# Side-chain changes in a minibinder against a NarL/FixJ family response regulator

The starting design is a 71-residue minibinder that rests two helices against a DNA-binding response regulator of the NarL/FixJ family, from Alphaproteobacteria. All structures and binding outcomes here are computed predictions, not measurements.

Target sequence, possibly one domain of the protein: MSEAKTVVIVEDEFLIANYLDGLCKQMSVEVLGLAAKADEALSLISETKPQYILMDVRLQGRRDGVDVSNAVHAERPETRIVFITGSNEPPTLDRINTDDPFRVLIKPINPSELREAFGLD

Starting design: SAYYRRMIRIYQRIAAIGKRMLQALLDAGENSPEALRRKHEAYHTTKNGIQGAHRNERMLRRAEAAARRNN

On binder helix 1, K19 forms a salt bridge with target E13 and joins L22 and Q23 around target L15. On helix 2, Y43 sits among target I16, Y19, P108 and I109, while K47 pairs with target E11 and D56. Farther along, binder Q51 meets target G86, and binder H54 hydrogen-bonds to target R58. Each round alters the best design so far, called the baseline.

Round 1. Changing L to E at position 22 and L to F at position 36 makes predicted binding far weaker. Binder L22 lies against target L15 and Y19, whereas L36 only grazes target Q26. The variant has no reliable docked position. A charge on that nonpolar patch is a plausible cause, but the two changes cannot be separated.

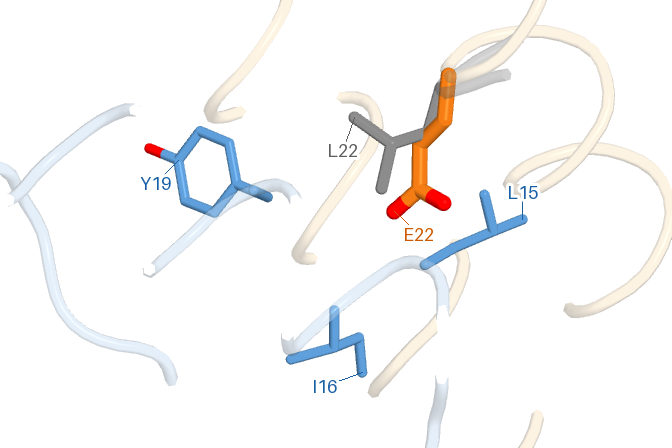
L to E at position 22, overlaid on the baseline pose, with the old side chain gray, the new one orange and target L15, I16 and Y19 blue. These views use one predicted model apiece and draw its polar contacts as dashes; the discussion ignores those that don't recur across predictions.

Round 2. With L to Y at position 22 alone, the design underperforms badly in silico. The model can no longer place the binder with certainty. Tyrosine is largely nonpolar, but its ring may be too bulky for the space leucine fills beside target L15 and Y19.

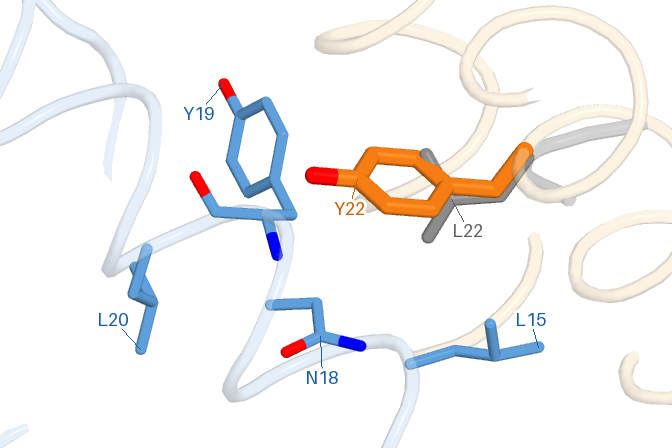
L to Y at position 22, overlaid near target L15, N18 and Y19.

Round 3. A change of K to L at position 19 gives much weaker predicted binding. The lysine touches target L15 and pairs with E13, and with leucine no dependable pose emerges. Leucine could offer nonpolar contact, so the missing charge is the likelier problem.

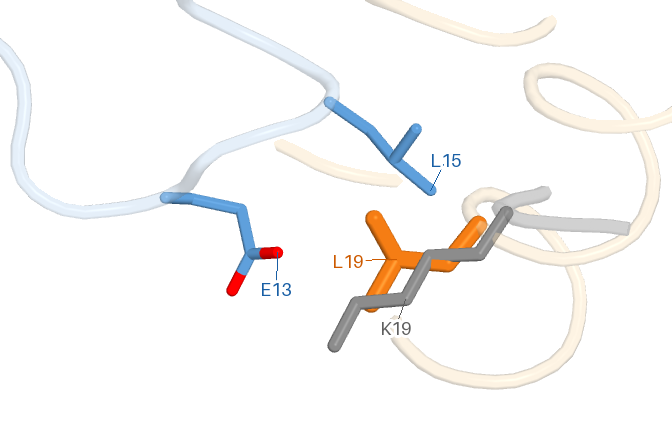
K to L at position 19, with target E13 and L15.

Round 4. After Y to K at position 43, the design is predicted to bind far more weakly. The tyrosine nestles among target I16, Y19, P108 and I109 and hydrogen-bonds to the I109 backbone. A flexible, charged lysine probably suits this nonpolar hollow poorly, and the binder's placement becomes uncertain.

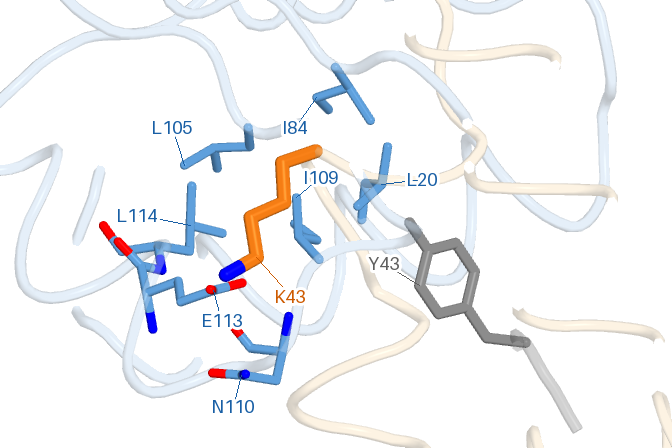
Y to K at position 43, overlaid on the baseline pose, with target L20, I84 and I109.

Round 5. Changing Q to E at position 51 strengthens predicted binding, and the variant becomes the baseline. Both side chains rest against target G86. The glutamate also lies near target D56, a like charge that should be unfavorable, so these contacts do not explain the gain.

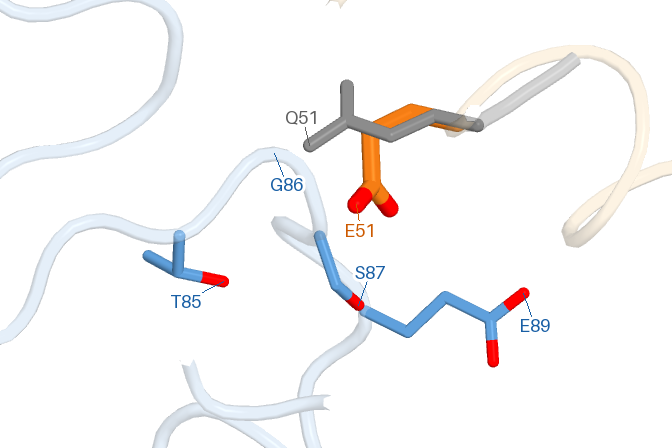
Q to E at position 51, with target T85, G86, S87 and E89.

Round 6. The variant with K to S at position 47 underperforms by a wide margin in silico. In this baseline the lysine pairs with target D56 and leans on P108, while the serine variant finds no convincing pose. Small, polar serine probably replaces neither the charge nor the nonpolar contact.

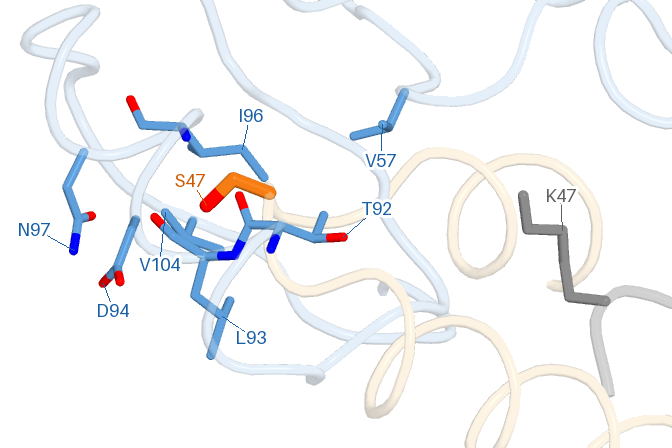
K to S at position 47, overlaid on the baseline pose, with target V57, L93 and I96.

Round 7. Predicted binding is far weaker with Y to W at position 43. No trustworthy complex results, although the side chain remains aromatic. The larger ring may not fit among target I16, Y19 and P108, and it may be unable to reproduce tyrosine's hydrogen bond to I109.

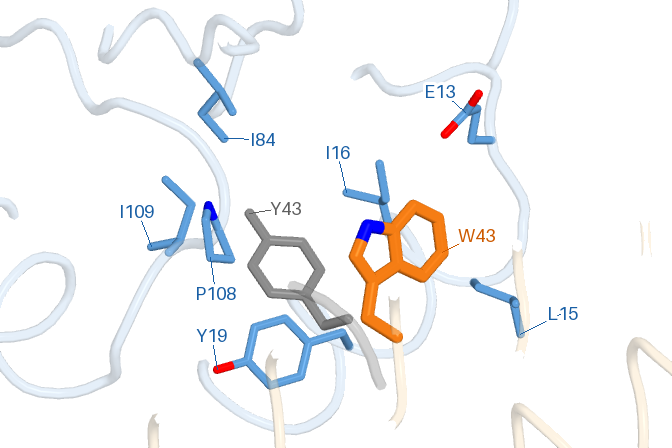
Y to W at position 43, with target I16, Y19, P108 and I109.

Round 8. Combining Q to K at position 23 with H to V at position 44 outperforms the baseline in silico, and both changes are carried forward. Position 23 still touches target L15, and position 44 still touches target P108. Elsewhere, binder K47 and E51 gain contact with target K107, while binder H40 leaves target P111. Valine may sit better against the nonpolar proline ring, but neither change can be credited alone.

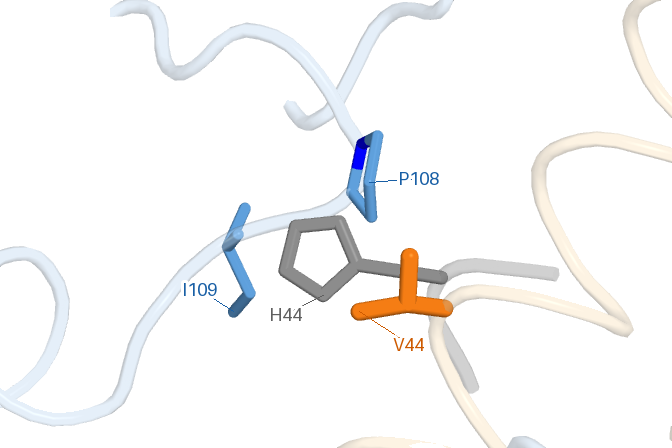
H to V at position 44, with target P108 and I109.

Round 9. Together, L to Y at position 26 and M to K at position 59 greatly weaken predicted binding. Binder L26 brushes target L15, N18 and Y19, whereas tyrosine brushes only N18. Position 59 has no lasting contact with the target in either form. These small differences leave the large loss unexplained.

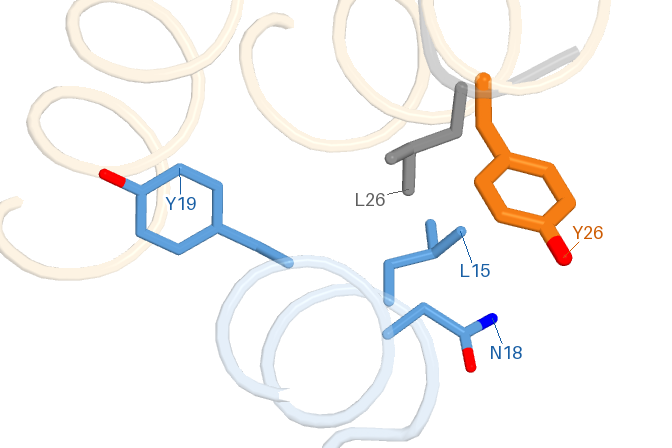
L to Y at position 26, with target L15, N18 and Y19.

Round 10. Repeated on the current baseline, Y to W at position 43 again underperforms severely in silico. Tyrosine still holds the same hollow and its bond to target I109, and tryptophan again leaves the docking unresolved. The neighboring binder V44 apparently does not make the larger ring acceptable.

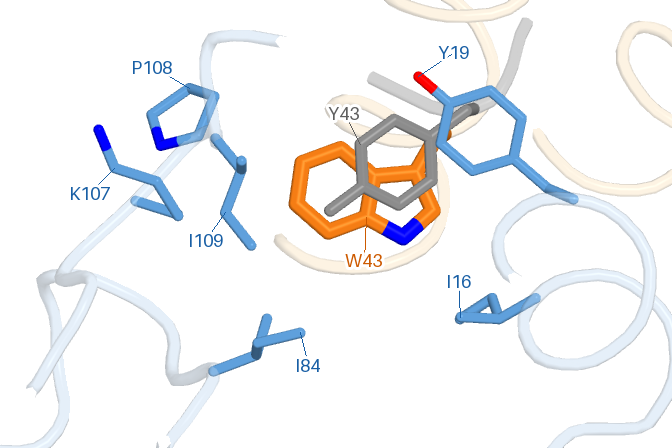
Y to W at position 43, with target I16, Y19, K107, P108 and I109.

Round 11. With K to D at position 47, the design is predicted to bind much more weakly. The lysine now forms salt bridges with target E11 and D56 and touches I16 and K107. Aspartate would face those two acids with a negative charge, which may be why the binder has no settled placement.

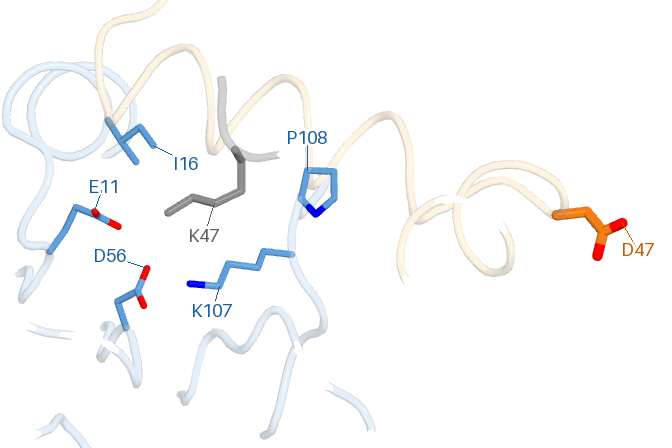
K to D at position 47, overlaid near target E11, D56 and K107.

Round 12. Changing K to N at position 19 leaves predicted binding far weaker. Asparagine keeps the contact with target L15 but loses both the packing and the salt bridge with E13. Taken with round 3, this suggests that the position needs a long, positively charged side chain.

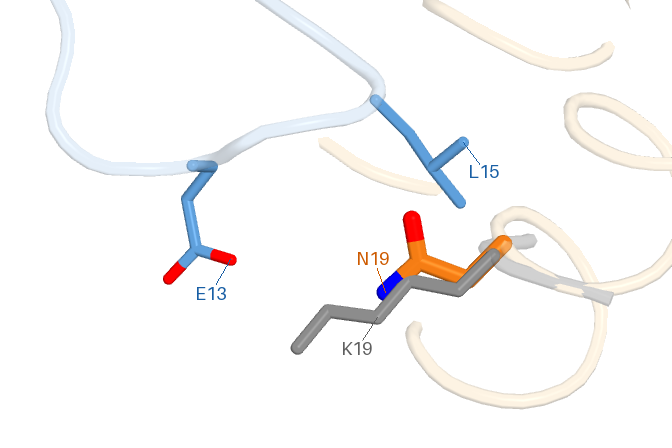
K to N at position 19, with target E13 and L15.

Round 13. Pairing L to W at position 22 with H to E at position 54 underperforms heavily in silico. In the baseline, binder L22 meets target L15 and Y19, and binder H54 meets target R58. The variant cannot be docked reliably. Crowding at position 22 would agree with round 2, though the glutamate may contribute too.

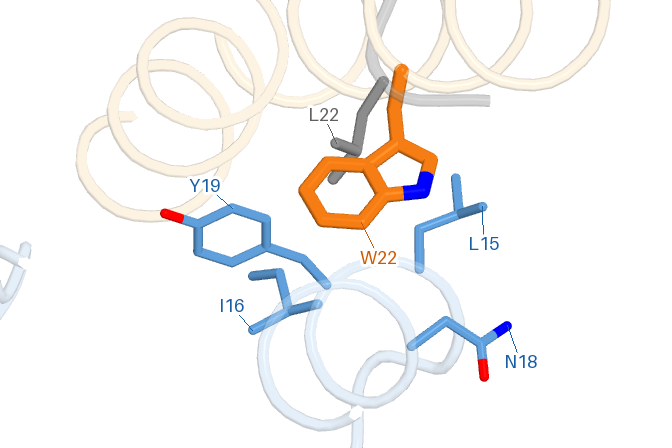
L to W at position 22, overlaid near target L15, I16 and Y19.

Round 14. Predicted binding becomes much weaker after T to W at position 46. Threonine touches only target I16, while tryptophan also reaches E13 and L15. However, binder K19 loses its contact and salt bridge with E13, and binder L22 loses L15. The large ring seems to gain its contacts by displacing more valuable ones.

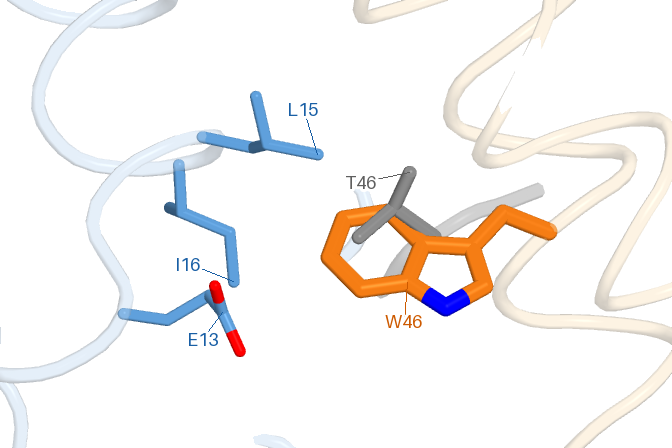
T to W at position 46, with target E13, L15 and I16.

Round 15. A design with L to F at position 22 and L to V at position 26 is predicted to bind far more weakly. Phenylalanine adds target I16 and I109 to leucine's contacts, and valine settles against target Y19. The binder also shifts: its L36 and K39 reach target I109 and its H40 reaches G86, while its K39 and Y43 lose Y19 and its V44 loses P108. This reseating of helix 2 may be the cost, though neither change is isolated.

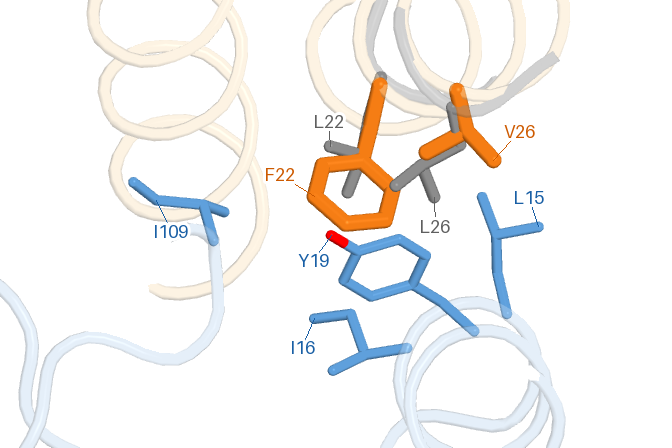
L to F at position 22 and L to V at position 26, with the old binder overlaid on the new pose near target L15, I16, Y19 and I109.

Round 16. With K to V at position 47, the design is predicted to bind more tightly and becomes the baseline. Valine gives up the salt bridges with target E11 and D56 and lies against K107 and P108. It also removes a positive charge from beside target K107. Serine and aspartate removed that charge too, on earlier baselines, so valine's compact nonpolar surface is probably part of its advantage.

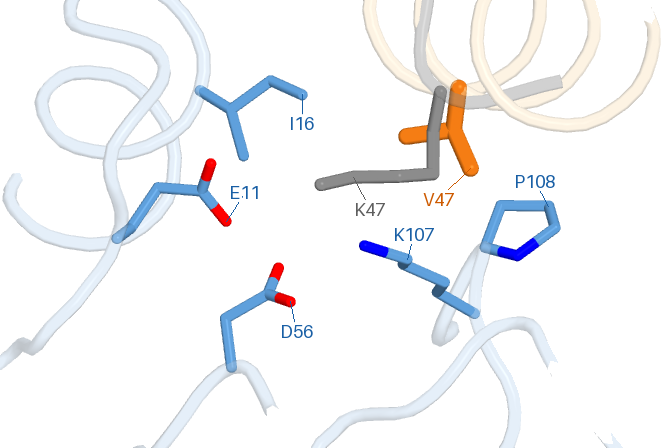
K to V at position 47, with target E11, D56, K107 and P108.

Round 17. Changing L to Q at position 36 leaves predicted binding about the same, so leucine stays. Either residue touches target Q26, which suggests that this spot accepts both polar and nonpolar side chains.

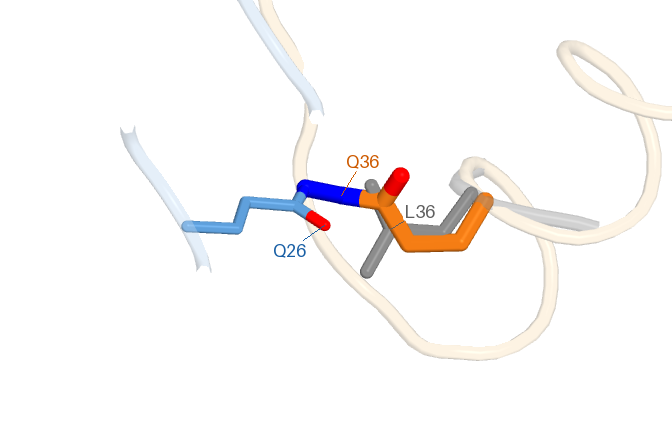
L to Q at position 36, with target Q26.

Round 18. The combination of K to R at position 23 and R to K at position 58 roughly matches the baseline in silico and is not kept. Position 23 stays on target L15. Lysine at binder position 58 retains the salt bridge with target E89, losing some packing there but also the close approach to the target's own R58. Those effects may cancel.

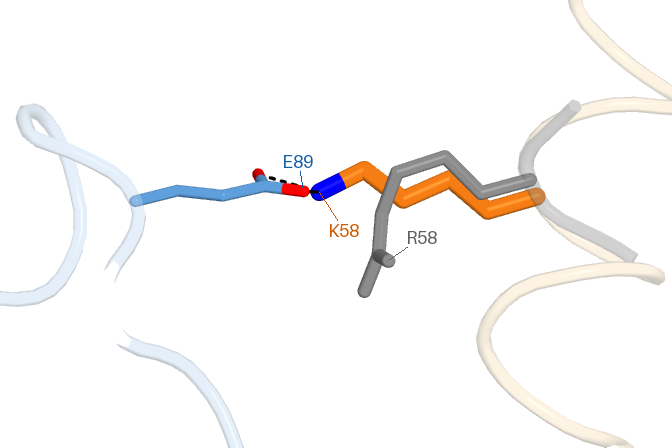
R to K at binder position 58, with target E89.

Round 19. On its own, K to R at position 23 leaves predicted binding essentially unchanged, and the baseline stands. Both long side chains lie along target L15. A hydrogen bond appears between binder H54 and target R58, without evident benefit.

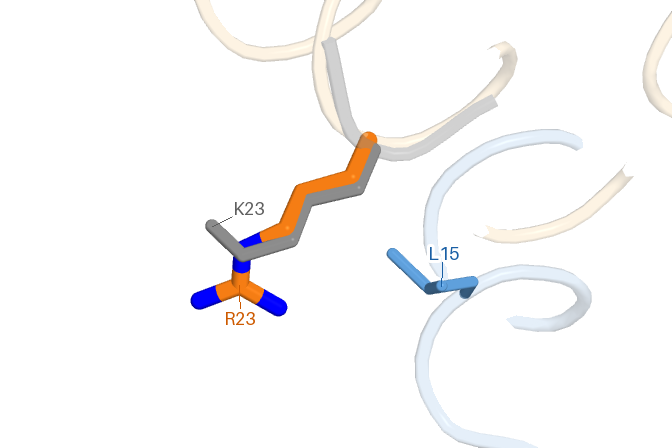
K to R at position 23, with target L15.

The best design in the series is the one from round 16, which carries E51, K23, V44 and V47 and is predicted to bind far more tightly than the start.

Final design: SAYYRRMIRIYQRIAAIGKRMLKALLDAGENSPEALRRKHEAYVTTVNGIEGAHRNERMLRRAEAAARRNN

Its modelled interface is well defined. Binder E51 now forms salt bridges with target R58 and K107, which were absent when that change was introduced, and binder H40 hydrogen-bonds to target Y19.

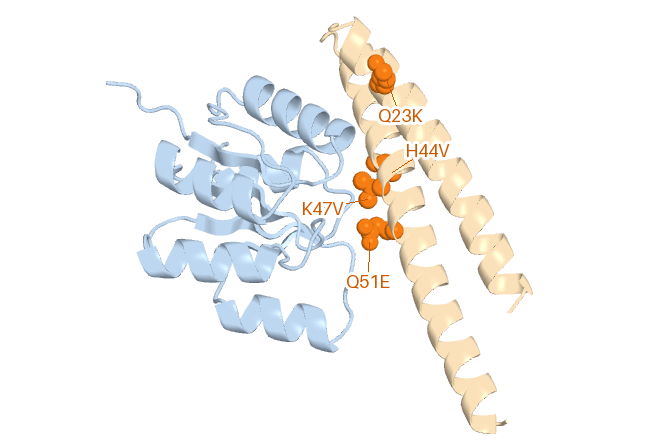
The final complex, with the target pale blue, the binder pale orange and the side chains that differ from the start as orange spheres.

Against this target, the predictions favor an interface carried by three binder residues: a lysine at 19 reaching target E13, a leucine at 22 against target L15 and Y19, and a tyrosine at 43 filling the nonpolar hollow and bonding to the target I109 backbone. Along the target's K107 and P108 loop, they favor compact, nonpolar valine at 47 and acidic glutamate at 51. Valine at 44 and lysine at 23 are supported only as a pair. Binder positions 23 and 58 accept lysine or arginine, and 36 accepts leucine or glutamine.

The predictions disfavor removing the charge at 19, replacing the tyrosine at 43 even with tryptophan, and placing serine or aspartate at 47. They also argue against large rings at 22 or 46, where added contacts can come at the expense of those already in place.